# Nanobody mutations at the strand face of a bacterial cupin

A tryptophan set between two aspartates marked the site on the target, a bacterial cupin domain-containing protein. Its strand led into an acidic loop and lay near a patch of hydrophobic side chains. The binder was a nanobody. All structures and changes in binding described here were predicted by a computational model, not measured.

Target sequence: MLREILTDRSDVLVRRVVLEPGEAMPWHTDPCRRFTVVVRGERIAIEFRDSGERITVPVHPGLADWDEPDPRVHRAVNDGTVPYEEVVLFFRDPPGCDPQPEHPGSA

Starting nanobody: QVQLVESGGGLVQTGGSLRLSCAASGRDASRYVMGWFRQAPGKEREFVSSISSNGGRTFYANSVKGRFTISRDNAKNTVYLQMNSLKAEDTAVYYCAASSWGALGGTRRQLFNYWGQGTQVTVSS

Structure prediction before any mutation:
């Protein structure tokens, strides 16, 4: 997984992530409202740790929308055959609502 | 927290029309993907339609495409489902739902976090 911080301000954090086929993000929660932009990819799976559910969704370059906070521990997995790339803008309102890794230092 | 209240259900003849409304209340309700699911007796709850927070993306189950239209009015925090050319198989309880997953969660029931109590739609011949 490639992870790059593009901007880190008091009001917004902007993060780029690249997942190769089969790679997963760390388990985390999302306490911030965020805006997600898919740069490339074909399919992503969202896995919920506590329920064990796995939800596969198609994606495409230019798919973009708001994601509201979600307290469930989850991760994205690249379920496609090509790299998945996203840029996410995390809005720090309230302050301190950054993505919360299940294990400190794993985010 | 978002609270959802459906209205507009009722009895209608085949080929008729109904318009369902869902009033959303709570903090930042206009930021959620809004949608409709339905459940017929003895069946699983199924996706009908959804609309993105700003209205720019809409989704429809194949069984309702061309007959149903979803829309929203964010000034009133209300989502609408216009149901035309109704058929007997459209008979169900219709549930309004909201999802925190705007980019990914447009059609998958498991990504919808908030649900209304439902409104009955009955289509008779």
């Amino acid at each position: 997984m490639l992870r790059e911080i593009l901007t880190d301000r008091s009001d917004v954090l902007v993060r780029r992530v690249v997942l190769e086929p089969g790679e997963a993000m760390p388990w985390h929660t999302d306490p911030c409202r965020r805006f997600t932009v898919v740069v490339r990819g074909e399919r992503i799976a969202i896995e919920f740790r506590d329920s064990g559910e796995r939800i596969t969704v198609p994606v495409h370059p230019g798919l973009a929308d708001w994601d509201e906070p979600d307290p469930r521990v989850h991760r994205a997995v690249n379920d496609g055959t090509v790299p998945y790339e996203e840029v996410v803008l995390f809005f720090r309102d309230p302050p301190g609502c950054d993505p919360q890794p299940e294990h400190p230092g794993s985010a | 927290q978002v609270q959802l209240v459906e209205s507009g259900g009722g009895l209608v003849q085949t080929g008729g029309s109904l318009r369902l409304s869902c009033a959303a209340s709570g903090r930042d309700a206009s930021r959620y993907v809004m949608g409709w699911f339905r459940q017929a007796p003895g069946k699983e709850r199924e996706f009908v339609s959804s609309i993105s927070s700003n209205g720019g993306r809409t989704f429809y189950a194949n069984s309702v495409k061309g007959r149903f239209t979803i829309s929203r009015d964010n000034a009133k925090n209300t989502v609408y489902l216009q149901m035309n050319s109704l058929k007997a198989e459209d008979t169900a309880v219709y549930y309004c739902a909201a999802s925190s997953w705007g980019a990914l969660g447009g059609t998958r029931r498991q990504l919808f976090n908030y649900w209304g109590q439902g409104t009955q739609v009955t289509v008779s011949s």

Residues were numbered sequentially along each chain, not by an antibody scheme. In the starting complex, CDR3 paired its backbone with target W66 and E68 and covered target I44, I46, F48, I55 and V57, while CDR1 met target E68 and CDR2 met target D65. Each mutant was made from, and compared with, the best design so far, called the reference. All mutations were in the nanobody.

## The CDR3 backbone and the acidic strand

The first mutant combined R31K, S100D and G102R. In CDR1, R31 had rested against target R33 and E68. In CDR3, S100 had paired with the backbone of target E68 and hydrogen-bonded to D70, while the G102 backbone had bonded to target W66 and D67. The mutant scored far below the reference and could not be placed reliably. An aspartate beside acidic residues or a long side chain at the strand pairing could each have been responsible.

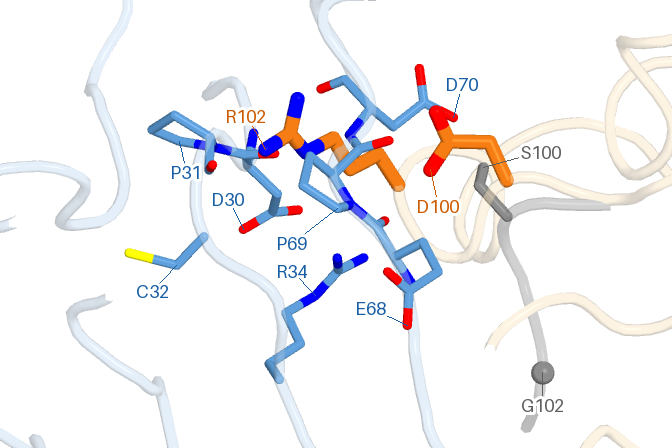
S100D and G102R laid onto the earlier pose near target R34, E68, P69 and D70, with old side chains in gray, new ones in orange and target residues in blue. Throughout, dashed lines are the polar contacts of just the one model drawn; some don't hold up in repeat predictions, and the text doesn't count them.

G102H, A103K and R108V all fell in CDR3. Next to the strand-pairing G102, A103 had touched target D65 and bonded through its backbone to D67, and R108 had lain on target I55 and bonded to the T56 backbone. Together the mutations were predicted to destabilize the complex greatly. No dependable pose emerged, although crowding at positions 102 and 103 was a plausible cause.

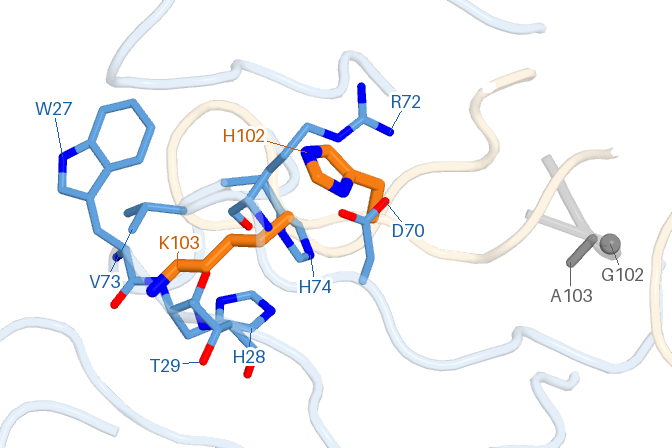
A103K and G102H laid onto the earlier pose, with target W27, H28, D70, R72 and H74.

G102Y changed only the glycine that bonded to target W66 and D67. It scored below the reference. The tyrosine merely grazed target D65 and D67, both hydrogen bonds disappeared, and the nanobody shifted, taking its R108 off target I55. The close approach of the two backbones probably left no room for a large side chain, which would also fit the two preceding mutants.

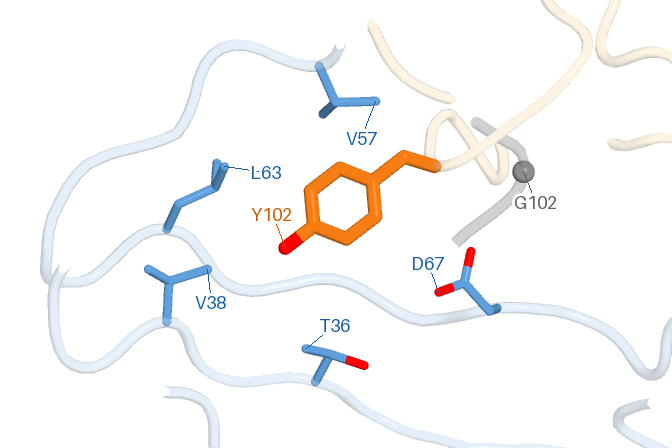
G102Y, with the old binder laid onto the new pose, near target T36, V38, V57, L63 and D67.

## CDR3 side chains along the target strands

Q110W replaced a glutamine that lay against target E53 and I55 and made a backbone hydrogen bond to R72. The mutation was predicted to destabilize the complex. Tryptophan kept the same partners, so the contacts did not explain the result. A flexible, polar side chain may simply have suited this partly charged spot better.

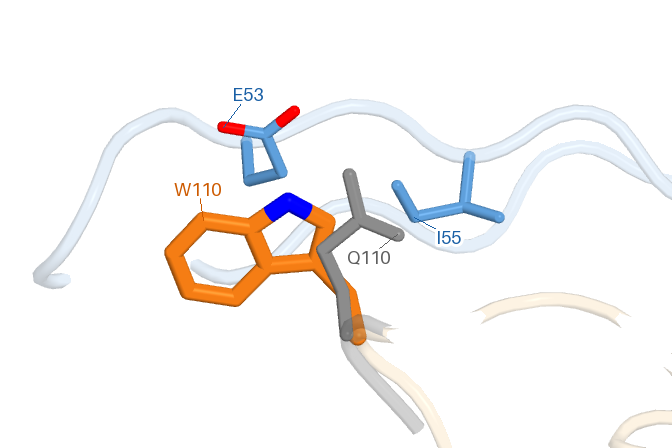
Q110W beside target E53 and I55.

R108S shortened the arginine that covered target I55 and bonded to the backbone of T56. This mutant scored level with the reference and was not kept. Serine only brushed target I55, while nanobody S53 gained a hydrogen bond to target D65. Either the arginine contributed little or the new bond offset its loss.

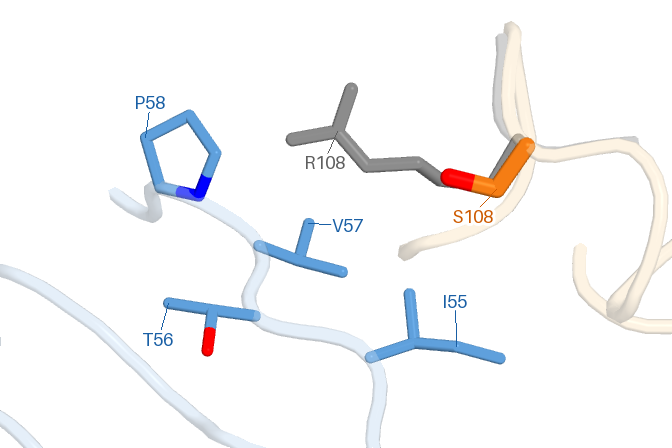
R108S near target I55, T56, V57 and P58.

A103F enlarged the alanine that touched target D65 and bonded through its backbone to D67. It scored above the reference and was carried forward. F103 kept those contacts, reached target T36, V38, L63 and A64, and added a backbone-to-backbone hydrogen bond with target W66. The ring appeared to cover a largely nonpolar patch beyond the reach of a methyl group, shielding it from water while extending the strand pairing.

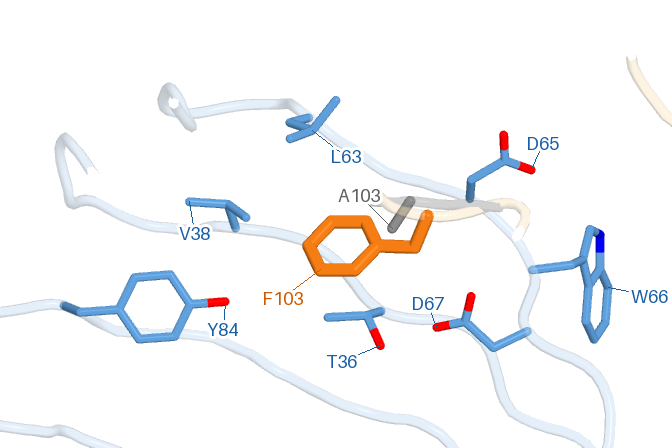
A103F among target T36, V38, L63, D65, W66, D67 and Y84.

## CDR1 and the CDR3 flank

On the new reference, Y32T removed the CDR1 ring that leaned on target E68. The mutation was predicted to destabilize the complex. Threonine made no lasting contact, and nanobody D28 now sat close to the like-charged target E68. Lost packing and added repulsion probably both contributed.

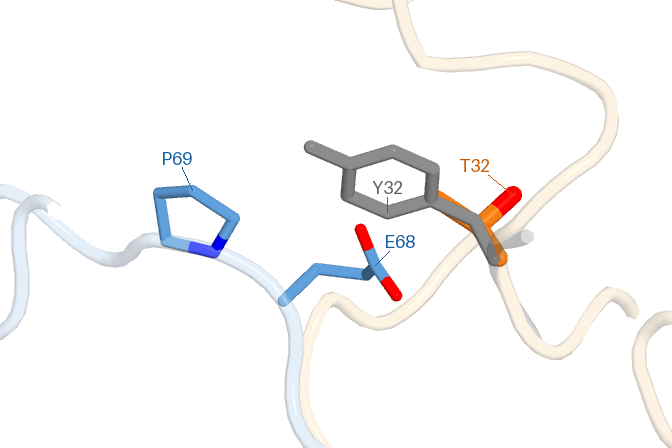
Y32T near target E68 and P69.

R108F put an aromatic ring in place of the arginine that contacted target I55 and the T56 backbone. Predicted stability was essentially unchanged, and the reference kept its arginine. Phenylalanine lay across target I55 and V57, apparently trading a hydrogen bond for nonpolar contact of similar value.

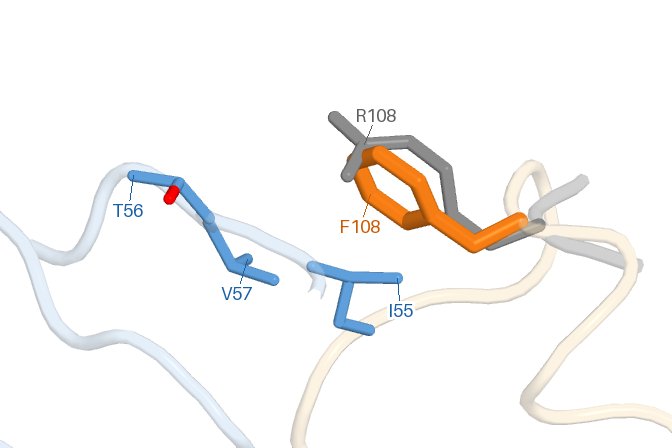
R108F alongside target I55, T56 and V57.

G106A added a methyl group to a CDR3 glycine with no persistent target contact. The mutant scored about the same as the reference and was set aside. Alanine did not engage the target either. Nanobody F103 lost its contact with target A64, and R108 its bond to target T56, which suggested that neither interaction counted for much.

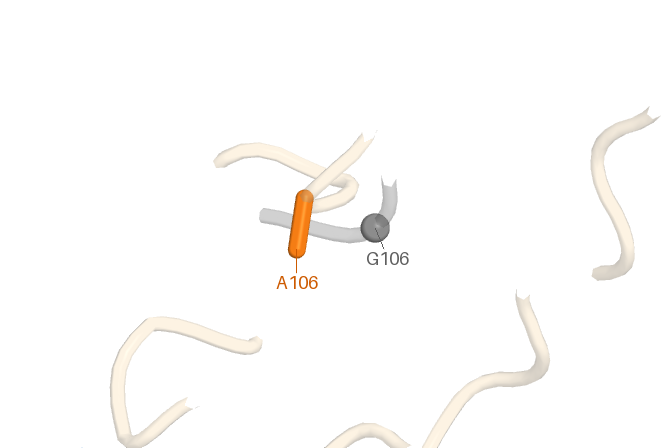
G106A, with no target residue near enough to be drawn.

## The center of CDR3 and its surroundings

G102Y, F103K and L111Y altered the strand-pairing glycine, the ring over target V38 and L63, and a leucine resting on target F48 and I55. The combination scored far below the reference, and its position on the target was uncertain. G102Y had already been unfavorable alone, and a lysine charge aimed at the nonpolar patch may have added to the cost.

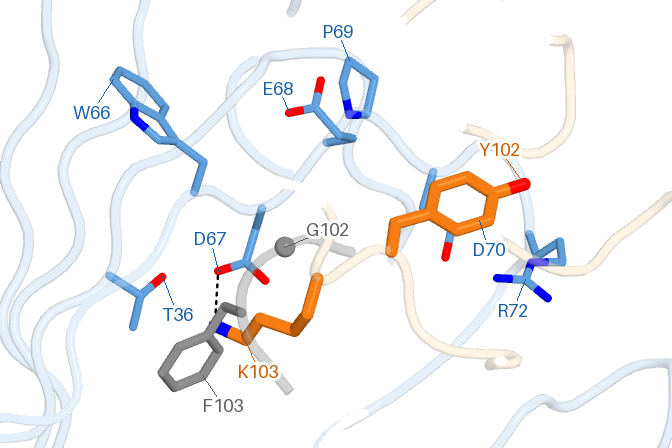
F103K and G102Y with target T36, W66, D67, E68 and D70.

S100K, W101R and F103Y came next. S100 had bonded to target E68 and D70, W101 had lain against target I46 and H74 and bonded to D70, and F103 had covered the patch around target V38. These mutations were predicted to destabilize the complex severely, and no trustworthy pose was obtained. Positive charge near the acidic loop apparently could not replace the original packing and hydrogen bonds, though the three effects were not separable.

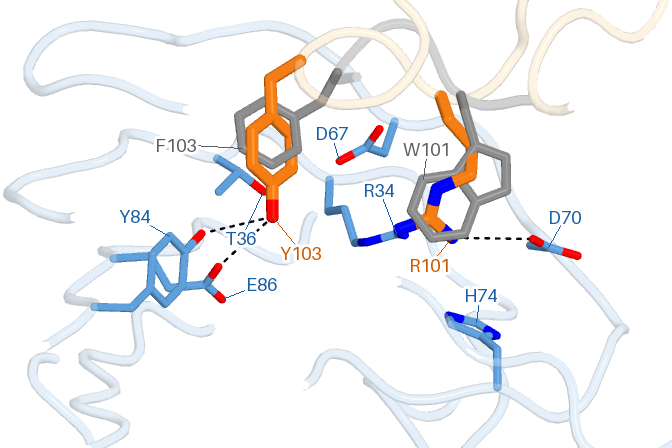
F103Y and W101R with target R34, T36, D67, D70, H74 and Y84.

R31E reversed a charge in CDR1. In the current reference, R31 touched target R33 and E68 and formed salt bridges with target E68 and D93. The mutant scored below the reference. Glutamate lost both bridges and remained against target E68, now with the same charge, although nanobody R27 gained a bridge to that residue. The two target acids seemed to matter more here than any repulsion from target R33.

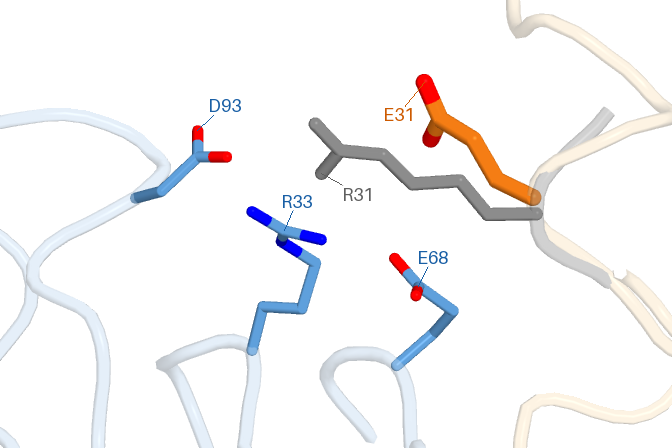
R31E near target R33, E68 and D93.

L104Y replaced the CDR3 leucine seated on target I44, I46 and V57. It was predicted to destabilize the complex. Tyrosine touched the same residues, and nanobody W101 gained packing against target D70, so the contacts offered no clear cause. The aliphatic cluster may have accommodated a rigid ring with a polar tip less well than leucine.

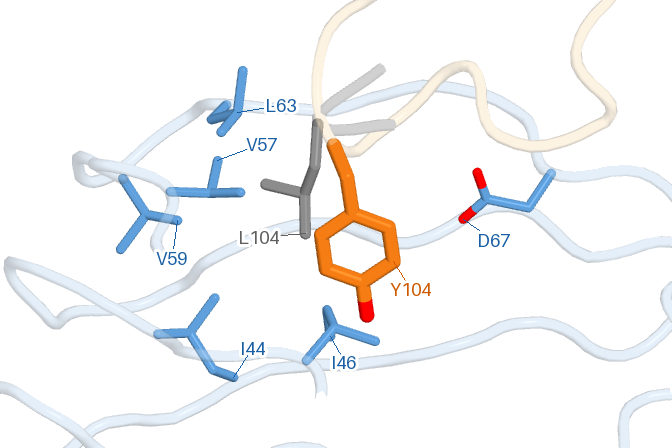
L104Y among target I44, I46, V57, V59 and L63.

Y114L changed a tyrosine at the end of CDR3 that had no stable contact with the target. The mutant scored far below the reference. Leucine made no such contact either, leaving the drop unexplained by the interface. One possibility was that the tyrosine supported the shape of the loop from within the nanobody.

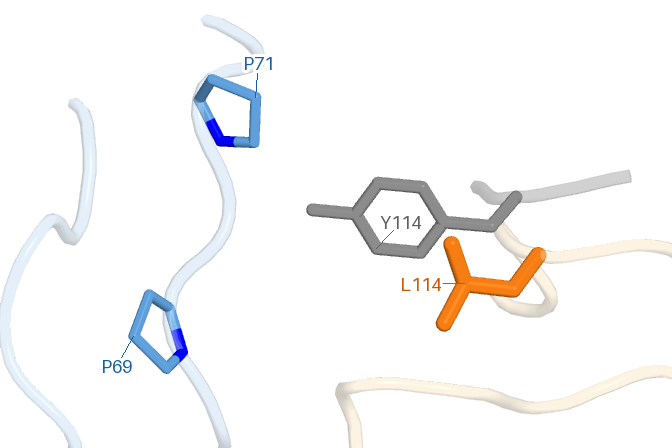
Y114L with target P69 and P71.

S100I, F103L and L111Y replaced the serine bonded to target E68 and D70, the ring over target V38, and the leucine on target F48 and I55. A large destabilization was predicted. I100 kept its backbone pairing but, lacking a hydroxyl, lost the bond to target D70. L103 gave up target V38, D65 and the W66 pairing, and Y111 left target F48 while bonding to the T56 backbone. Nanobody R31, L104 and R108 also lost contacts with target D93, I44 and I55, respectively. The cost was probably spread over several positions.

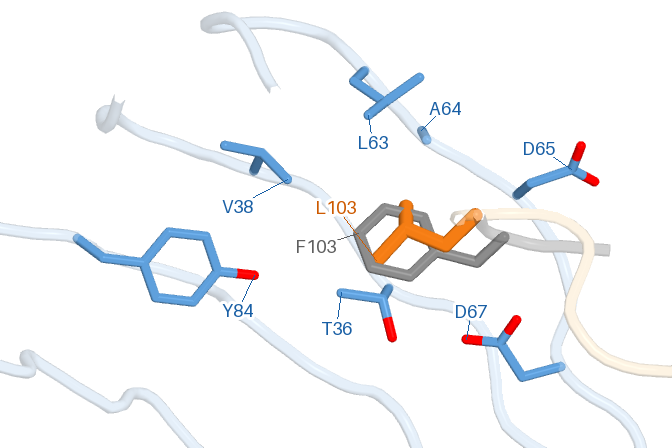
F103L near target T36, V38, L63, A64, D65 and D67.

## The interface across the three loops

V33L lengthened a CDR1 valine that made no sustained target contact. It was predicted to stabilize the complex and joined A103F in the reference. Leucine also stayed off the target, but nanobody W101 gained packing against target D70 while L104 lost touch with target I44. The benefit was presumably indirect, perhaps through a small adjustment in how CDR3 sat against the nanobody.

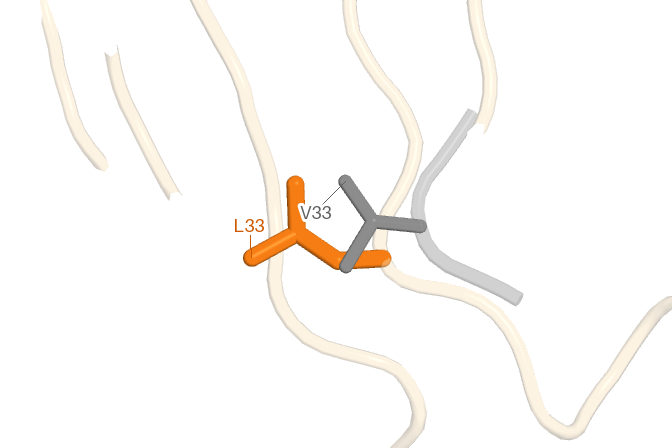
V33L, with no target residue within drawing range.

Y32R, R57L and F103V spanned all three loops. Y32 had leaned on target E68, R57 in CDR2 had formed a salt bridge with target D65, and F103 had covered the nonpolar patch. The mutant scored far below the reference. R32 still touched target E68, but L57 lost the bridge, and V103 packed against only target L63 and D65. Nanobody S100 lost its bond to target D70, W101 lost packing against target F48 and D70, and D28 approached target E68. The uncovered patch and missing salt bridge were likely contributors, although neither was tested alone.

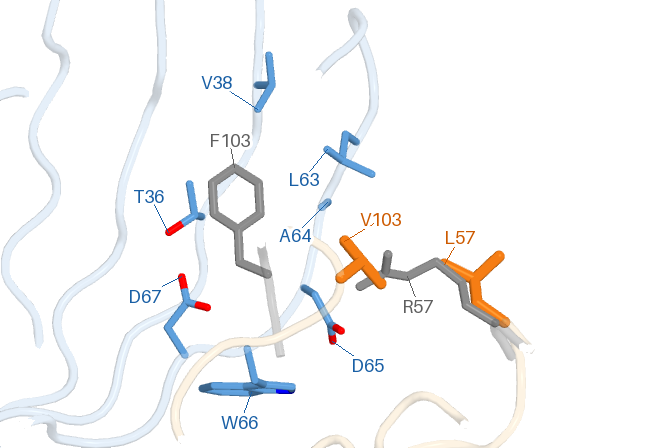
F103V and R57L with target T36, V38, L63, D65 and W66.

N54S, R108F and R109E were introduced together. N54 in CDR2 and R109 in CDR3 had no regular target partners, whereas R108 contacted target I55 and the T56 backbone. The mutant scored above the reference and replaced it. F108 lay on target I55 and V57, while S54 and E109 stayed out of contact. Nanobody L104 regained target I44, and Q110 added a hydrogen bond to target E53. Because R108F alone had been neutral in an earlier reference, the gain could not be assigned to any one mutation.

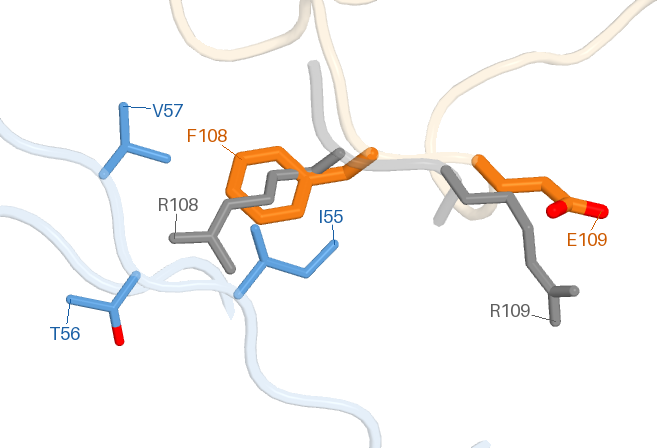
R108F and R109E near target I55, T56 and V57.

## The whole interface

The best design carried V33L, N54S, A103F, R108F and R109E. It scored far above the starting nanobody, and its interface was predicted with confidence.

Final nanobody: QVQLVESGGGLVQTGGSLRLSCAASGRDASRYLMGWFRQAPGKEREFVSSISSSGGRTFYANSVKGRFTISRDNAKNTVYLQMNSLKAEDTAVYYCAASSWGFLGGTFEQLFNYWGQGTQVTVSS

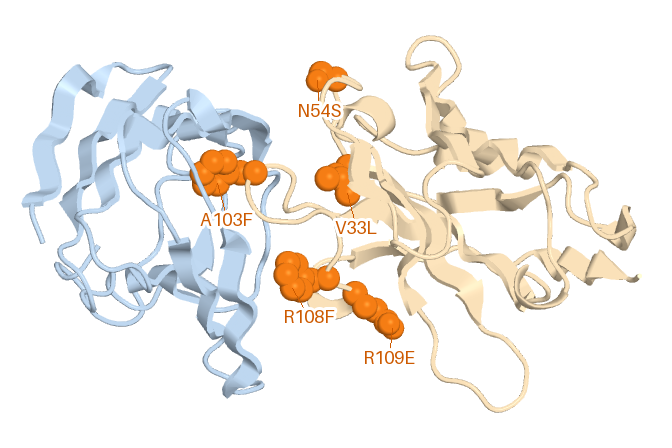
The final complex, with the target in pale blue, the nanobody in pale orange and the side chains that differ from the start as orange spheres.

The predictions favored a CDR3 that paired its backbone with target W66 and E68 and placed hydrophobic side chains on the neighboring strands. This meant glycine at 102, serine at 100 to hydrogen-bond with target D70, and tryptophan at 101 against target I46, F48 and H74, although the latter two were changed only in combinations. Phenylalanine at 103, over target T36, V38 and L63, gave the clearest direct gain. Leucines at 104 and 111 covered the hydrophobic patch, and glutamine suited position 110 beside target E53. Position 108 tolerated arginine, serine or phenylalanine.

Around this core, the predictions favored keeping nanobody R31 and Y32 at target E68, and probably R57 at target D65, along with L33 and Y114 despite their lack of direct contact. They disfavored bulk at 102, larger aromatics at 104 and 110, an acid at 31, and combinations that put a smaller or more polar residue in place of F103.